# Minibinder designs against DNA polymerase-3 subunit chi

The target is DNA polymerase-3 subunit chi from Burkholderiales.

Target sequence: MTAVAFHFNVPDRRAYTCRLLRKAYRAGARVVVTGESAQLAELDRLLWTFEALEFIPHWRGPSVNELPARLQSTPVLLTTGHSARFGHEVLVNLGRDVPQAYGQYARVIEVVGRDDFDRDGARGRWRQYSAEGCPIERHEVGG

Starting binder: MSIEEKDKKFLELAESKKVEDLSTEELEEIMDLAHELGLYYAQANKEGTLDDEQKEFFKKIIRTNFFVVEELKKRQ

Predicted starting complex, target first:
């Protein structure tokens, strides 16, 4: 059963996601981040600059199916075509829809900004996860 | 291109000019090399197979790409 955590009131979704990925990486977790390609491209660049001298190993591509064989151990994948086929246990969703086949992950993390556009989308996704029987946690990010 | 060839190419580009004087195409090439080399060196570092010189080169890749990405952001 996939557990879902909503992180609400996030002032900067991209910076917050970088900190989540750093925490996950340091804890040895393997994470897929999904969303729109433009969001993922910006996150890719931000992962290089948000913390000087620390590199979080990551790969970005359109689909996990395109991950080179030599890179299958990469702990962080940024991709619209997400999959847990290489054992990543956490999915971070930056997109507007509930990710297809999210049940393949142990956890889904939803990162929700402060504006109405993000909040409205998140309410819809919350209802869908709830209707599908997922346990849901709420985390209010201080602001 | 082998890792050794990518190391050499990265250094040639990154040391040819100041970051602000590199073309956008050169910056993007450095960024692509830094990304691939970064993954290679991160895996080797995790396995404990890097010597001190290689660890210093790994730090150079990370630091250089920090400035490359910052410069590309300014040009947007």
């Amino acid at each position: 059963m996939t557990a879902v955590a909503f992180h609400f009131n996030v002032p900067d979704r991209r910076a917050y996601t970088c900190r989540l990925l750093r925490k996950a990486y340091r804890a040895g977790a393997r994470v897929v981040v999904t969303g729109e390609s433009a969001q993922l491209a910006e996150l890719d660049r931000l992962l290089w600059t948000f913390e000087a001298l620390e590199f979080i190993p990551h790969w970005r591509g359109p689909s996990v199916n395109e991950l080179p064989a030599r890179l299958q151990s990469t702990p962080v994948l940024l991709t619209t075509g997400h999959s847990a086929r290489f054992g990543h246990e956490v999915l971070v969703n930056l997109g507007r829809d509930v990710p297809q086949a999210y049940g393949q992950y142990a956890r889904v993390i939803e990162v929700v900004g402060r504006d109405d556009f993000d909040r409205d989308g998140a309410r819809g996704r919350w209802r869908q996860y709830s209707a599908e029987g997922c346990p849901i946690e709420r985390h209010e990010v201080g602001g | 291109m082998s890792i050794e060839e990518k190391d050499k190419k990265f250094l040639e580009l990154a040391e040819s000019k100041k970051v602000e004087d590199l073309s956008t195409e050169e910056l993007e090439e450095i960024m692509d090399l830094a990304h691939e080399l970064g993954l290679y060196y991160a895996q080797a570092n995790k396995e404990g197979t890097l010597d001190d010189e290689q660890k210093e080169f790994f730090k150079k890749i990370i630091r250089t790409n920090f400035f490359v990405v910052e410069e590309l952001k300014k040009r947007q």

All structures here are modeled, and the effects on binding are estimates that no experiment has tested.

## 1. Lys46 to Leu

Binder Lys46, in helix 2, has no lasting contact with the target. For the binder carrying Lys46 to Leu, predicted association is strongly favored over the starting design.

Leu46 rests against target Tyr25 and Arg26, probably giving the ring and the arginine's carbon stem a nonpolar partner. The pose shifts: the backbone of binder Ala42 hydrogen-bonds to Tyr25, and binder His35 trades target His58 for Leu71. Target Arg70 gains packing from binder Glu36 and is no longer near the like charge of binder Lys6. This design becomes the incumbent.

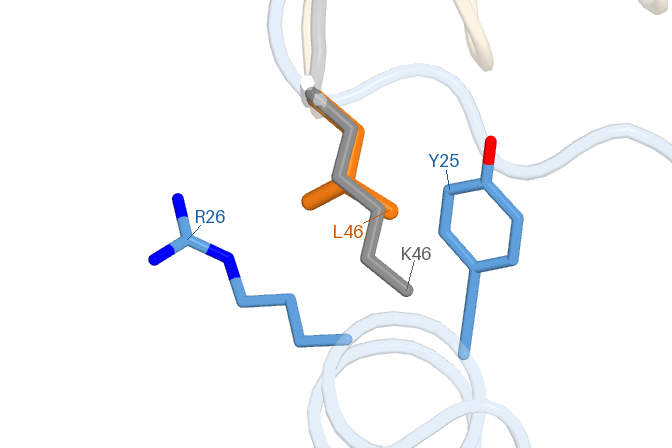
Lys46 to Leu, with the old binder laid onto the new pose, the old side chain gray, the new one orange, and target Tyr25 and Arg26 blue. These views use one predicted model apiece and draw its polar contacts as dashes; the discussion ignores those that don't recur across predictions.

## 2. Ile62 to Lys

Binder Ile62, in helix 3, sits against target Trp48, Ala52 and Phe55. When Ile62 to Lys goes into the binder, predicted affinity falls far below the incumbent's.

The variant cannot be placed reliably. Burying a charge in this nonpolar patch is likely costly.

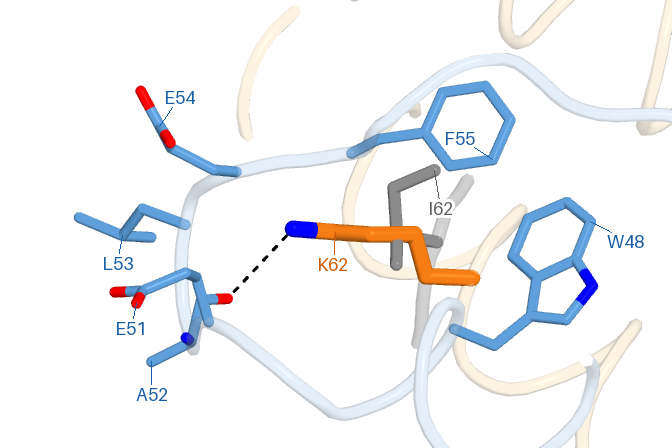
Ile62 to Lys, near target Trp48, Ala52 and Phe55.

## 3. His35 to Trp

Binder His35, in helix 2, touches target Trp48 and Leu71. The binder with His35 to Trp is a much weaker predicted hit than the incumbent.

Its binding mode is uncertain. The double ring may be too large, or may lack histidine's useful polarity.

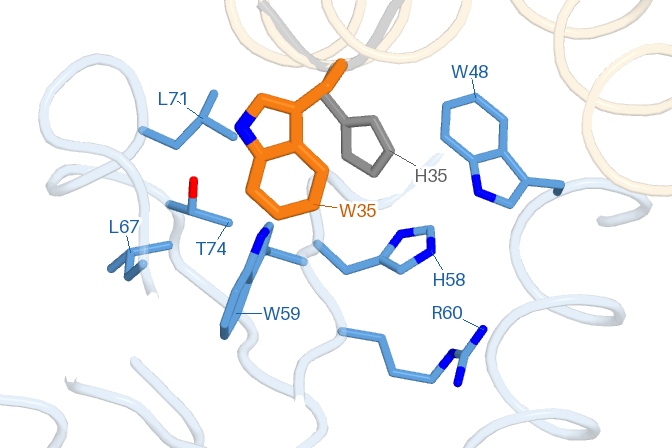
His35 to Trp, laid onto the earlier pose, with target Trp48, Trp59 and Leu71.

## 4. Gln43 to Tyr

Binder Gln43, in helix 2, hydrogen-bonds through its backbone to target Tyr25. With Gln43 to Tyr in place, modeled binding falls sharply.

No dependable complex emerges. Tyrosine has the same backbone, so that bond does not explain the loss, though the ring might crowd its surroundings.

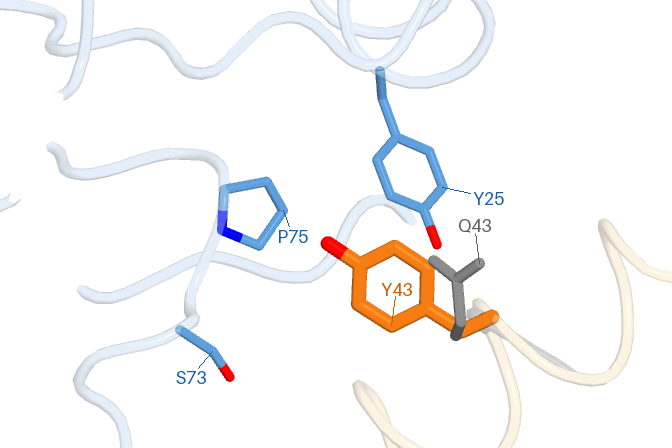
Gln43 to Tyr, laid onto the earlier pose, with target Tyr25, Ser73 and Pro75.

## 5. Ile62 to Phe

Binder Ile62 contacts target Trp48, Ala52 and Phe55. For the binder carrying Ile62 to Phe, computed association is heavily disfavored relative to the incumbent.

The docking is unresolved. Phenylalanine is also nonpolar, which suggests that size and shape matter here too.

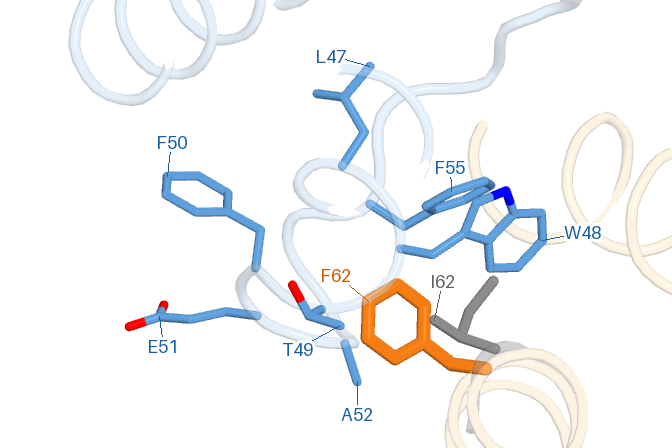
Ile62 to Phe, beside target Trp48, Ala52 and Phe55.

## 6. Asn65 to Phe

Binder Asn65, in helix 3, lies against target Trp48. When Asn65 to Phe is introduced, expected affinity drops steeply.

The model offers no trustworthy arrangement. Aromatic rings can stack, but there may be no room for one here.

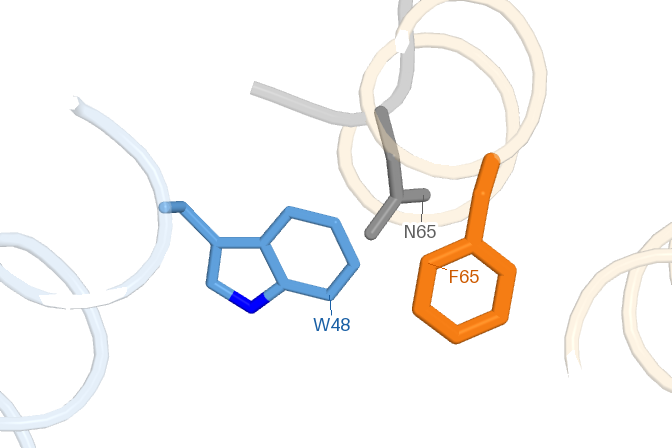
Asn65 to Phe, next to target Trp48.

## 7. Leu46 to Glu

Binder Leu46 leans on target Tyr25 and Arg26. The binder with Leu46 to Glu is predicted to be a far weaker hit than the incumbent.

Glu46 finds no stable partner, although its charge complements arginine. The pose moves, breaking the backbone hydrogen bonds from binder Ala42 and Gln43 to Tyr25 and separating binder His35 from target Leu71. Leucine outperforms both charges here, pointing to nonpolar packing as the anchor.

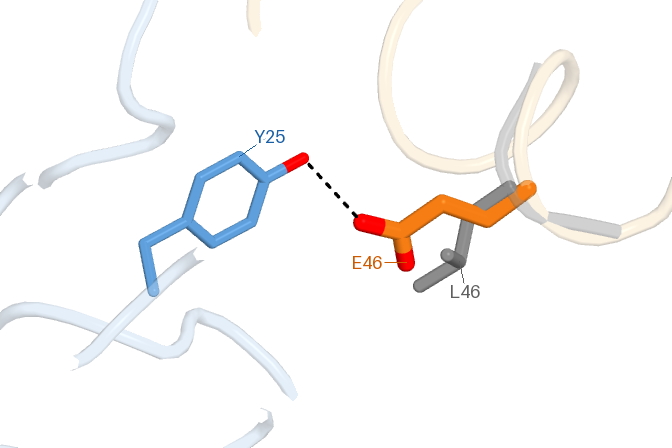
Leu46 to Glu, with the old binder laid onto the new pose, near target Tyr25.

## 8. Glu36 to Pro

Binder Glu36, in helix 2, lies along target Arg70 and forms a salt bridge with it. With Glu36 to Pro in place, predicted binding falls by a wide margin.

The binder's position is indeterminate. Proline removes the charge and a helical backbone hydrogen bond, and either loss could be responsible.

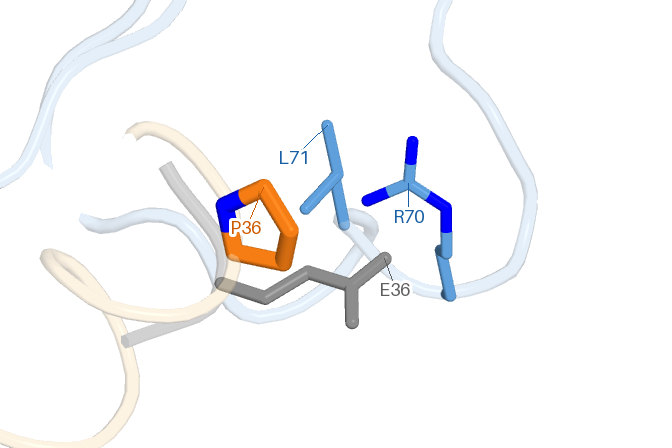
Glu36 to Pro, with target Arg70 and Leu71.

## 9. His35 to Phe

Binder His35 meets target Trp48 and Leu71. For the binder carrying His35 to Phe, modeled association is strongly disfavored relative to the incumbent.

The geometry is too uncertain to assign contacts. As with tryptophan, a larger, less polar ring seems unsuited to this spot.

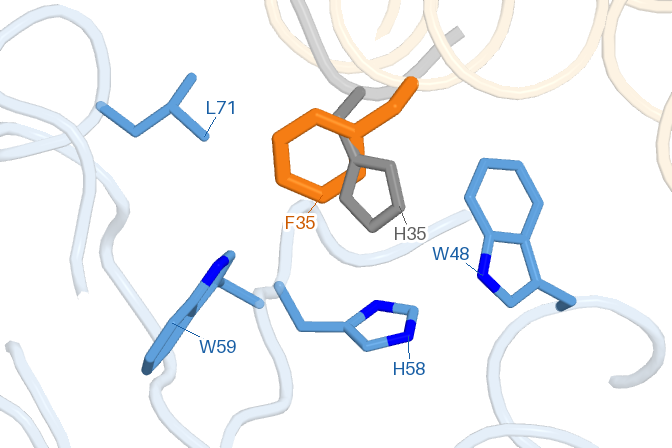
His35 to Phe, among target Trp48, His58, Trp59 and Leu71.

## 10. Asp32 to Glu

Binder Asp32, in helix 2, only grazes target Arg70. When Asp32 to Glu goes in, predicted affinity falls.

The longer side chain forms a salt bridge with Arg70, so the contacts do not explain the decline. Exposed ion pairs often contribute little, and binder Glu36 already pairs with this arginine in the incumbent.

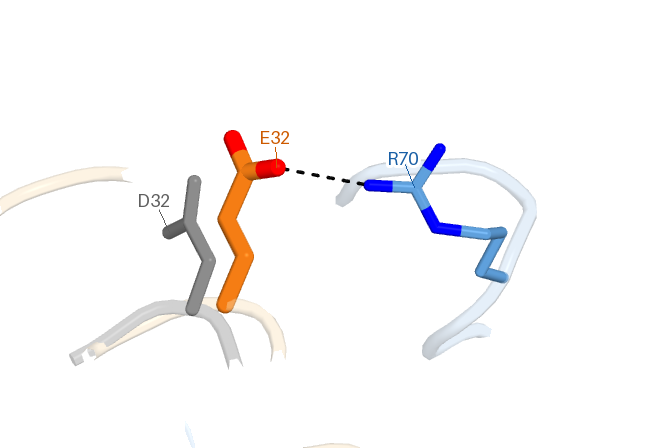
Asp32 to Glu, beside target Arg70.

## 11. Ala34 to Leu

Binder Ala34, in helix 2, makes marginal contact with target Trp48. The binder with Ala34 to Leu is a much weaker computed hit than the incumbent.

Leu34 still only brushes Trp48, while binder His35 gains contact with target Trp59. Neither accounts for the loss; the added bulk may disturb the binder's own helix packing.

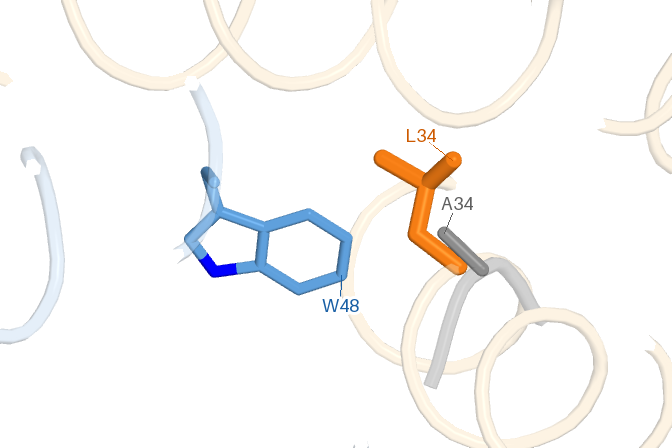
Ala34 to Leu, near target Trp48.

## 12. Phe58 to Val

Binder Phe58, in helix 3, presses against target loop residues Leu53 and Phe55. With Phe58 to Val in place, expected binding drops sharply.

No reliable placement is found. Valine is probably too short to cover this nonpolar surface.

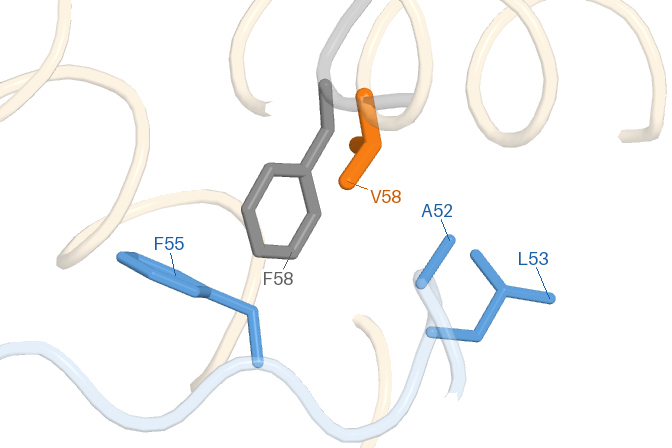
Phe58 to Val, with target Ala52, Leu53 and Phe55.

## 13. Glu36 to Asp

Binder Glu36 pairs with target Arg70. For the binder carrying Glu36 to Asp, predicted association is heavily disfavored relative to the incumbent.

The complex is poorly defined. Since the charge is preserved, glutamate's reach or its greater preference for helices likely matters, consistent with the proline result.

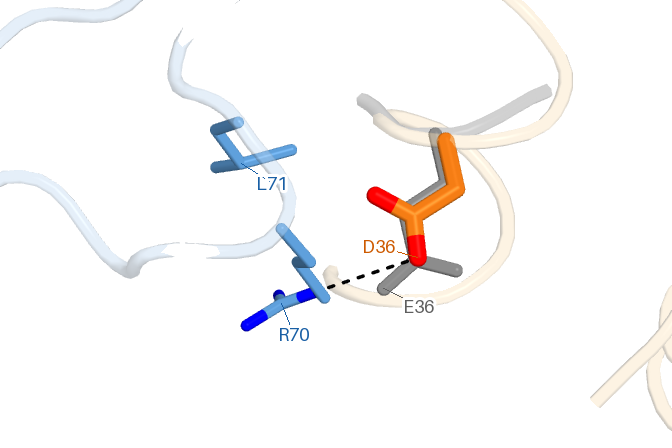
Glu36 to Asp, near target Arg70 and Leu71.

## 14. Ala42 to Ile

Binder Ala42, in helix 2, touches target Pro57, and its backbone hydrogen-bonds to target Tyr25. When Ala42 to Ile is introduced, computed affinity falls steeply.

The model cannot settle the binder's position. A branched side chain may block the close approach that alanine permits.

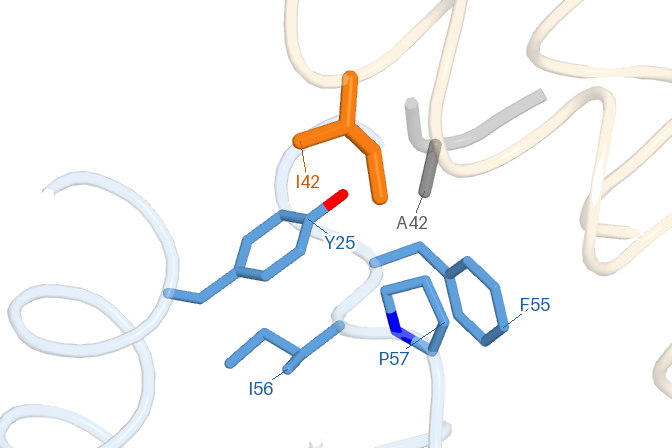
Ala42 to Ile, among target Tyr25, Phe55 and Pro57.

## 15. Ile62 to Val

Binder Ile62 occupies the patch formed by target Trp48, Ala52 and Phe55. The binder with Ile62 to Val is a stronger predicted hit than the incumbent.

Val62 keeps those partners, while binder Phe66 gains packing against target Trp48, and binder Glu70 against target Arg45. Unlike lysine or phenylalanine, a smaller nonpolar residue may let helix 3 settle closer. The incumbent now carries Leu46 and Val62.

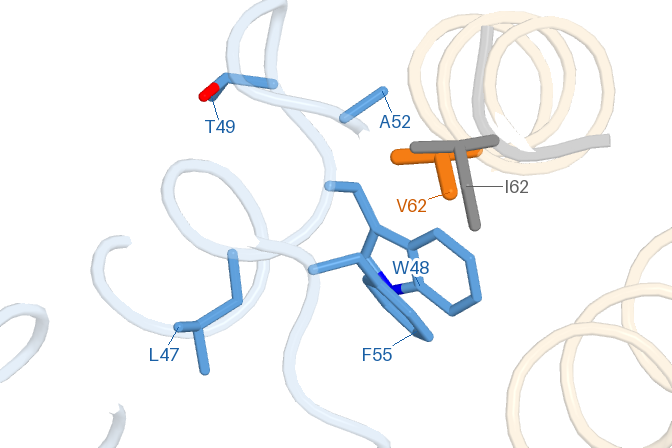
Ile62 to Val, with target Trp48, Ala52 and Phe55.

## 16. Lys59 to Phe

Binder Lys59, in helix 3, rests on target Ala52 and Leu53. With Lys59 to Phe in place, modeled binding falls far below the incumbent's.

The bound arrangement is unclear. A rigid ring may fit poorly where a flexible chain can touch the loop and keep its charged tip in water.

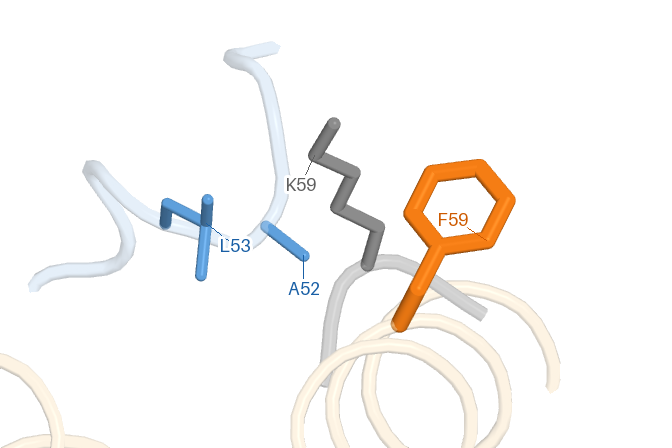
Lys59 to Phe, beside target Ala52 and Leu53.

## 17. Val69 to Met

Binder Val69, in helix 3, has no persistent target contact in the incumbent. For the binder carrying Val69 to Met, predicted association is favored over the incumbent.

Met69 reaches target Trp48. Its longer, flexible, sulfur-containing chain probably adapts well to the aromatic ring. Met69 joins Leu46 and Val62 in the new incumbent.

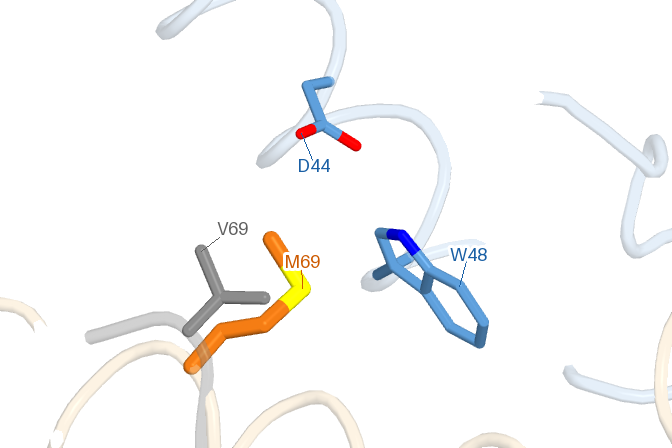
Val69 to Met, near target Asp44 and Trp48.

## 18. Lys59 to Glu

Binder Lys59 still lies against target Ala52 and Leu53. When Lys59 to Glu goes in, predicted affinity roughly holds.

Glu59 keeps the same contacts. Taken with the phenylalanine result, this suggests that a flexible, polar-tipped chain matters more than the sign of its charge. The incumbent retains Lys59.

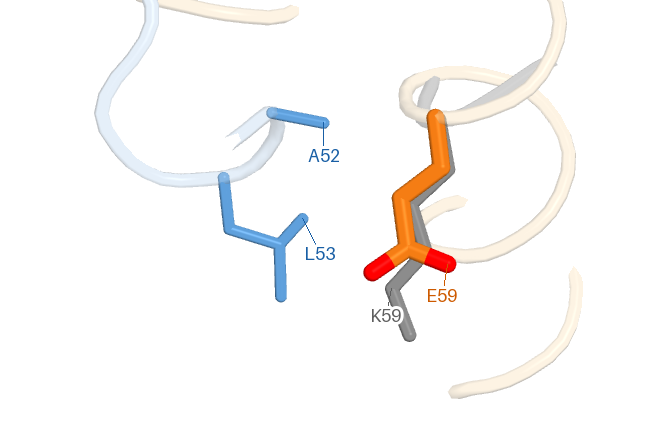
Lys59 to Glu, with target Ala52 and Leu53.

## 19. His35 to Phe

Binder His35 touches target Trp48 and Leu71, now in a design containing Val62 and Met69. The binder with His35 to Phe is again a far weaker predicted hit than the incumbent.

Phe35 keeps Trp48 but loses Leu71, and binder Leu39 loses target Thr74. The ring apparently unsettles the fit of helix 2 against this target loop, and His35 stays.

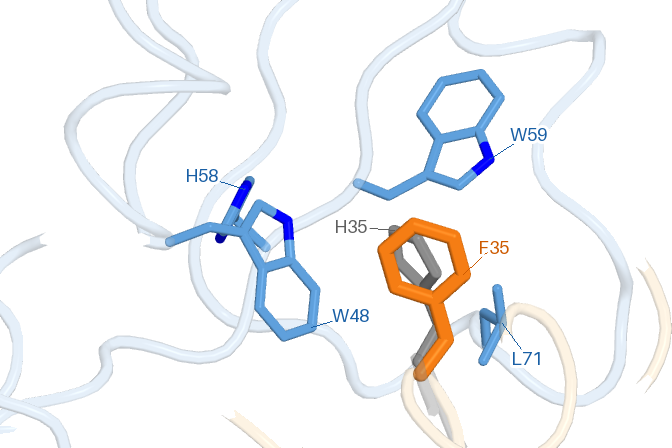
His35 to Phe, with target Trp48, His58, Trp59 and Leu71.

## The best design and what the target wants

Design 17 is the best overall. It combines Lys46 to Leu, Ile62 to Val and Val69 to Met, has a confidently modeled interface, and is predicted to bind far better than the start.

Final binder: MSIEEKDKKFLELAESKKVEDLSTEELEEIMDLAHELGLYYAQANLEGTLDDEQKEFFKKIVRTNFFVMEELKKRQ

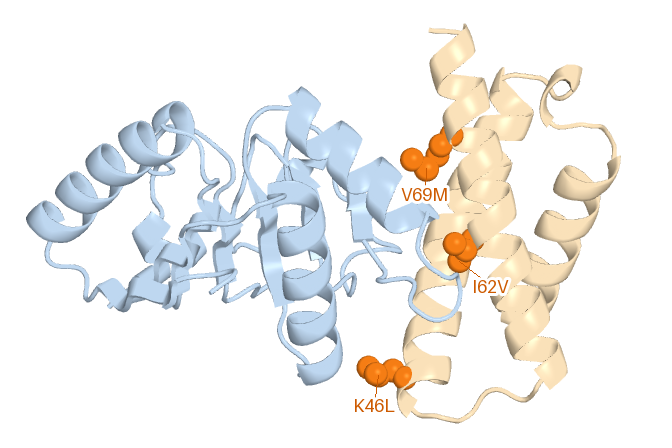
The whole final complex, with the target pale blue, the binder pale orange, and the mutated side chains Leu46, Val62 and Met69 as orange spheres.

The predictions favor closely fitted, mostly nonpolar coverage of target Trp48, Ala52, Leu53 and Phe55. On binder helix 3, that means a large aromatic at 58, a small branched residue at 62 and a long, flexible one at 69. Compact Asn65 and aromatic Phe66 also line this surface, binder Glu70 pairs with target Arg45, and position 59 accepts lysine or glutamate.

On binder helix 2, they favor leucine at 46 against target Tyr25 and Arg26, alanine at 42 against Pro57, histidine at 35 against Trp48 and Leu71, and glutamate at 36 reaching Arg70. The favored pose also lets the backbones of binder Ala42 and Gln43 hydrogen-bond to target Tyr25.

They disfavor charge at binder positions 46 and 62, bulkier replacements at 34, 35, 42, 43, 59, 62 and 65, a shorter side chain at 58, and aspartate or proline at 36. Even an added salt bridge from position 32 lowers predicted affinity, so a new contact is worth keeping only when the modeled complex improves as a whole.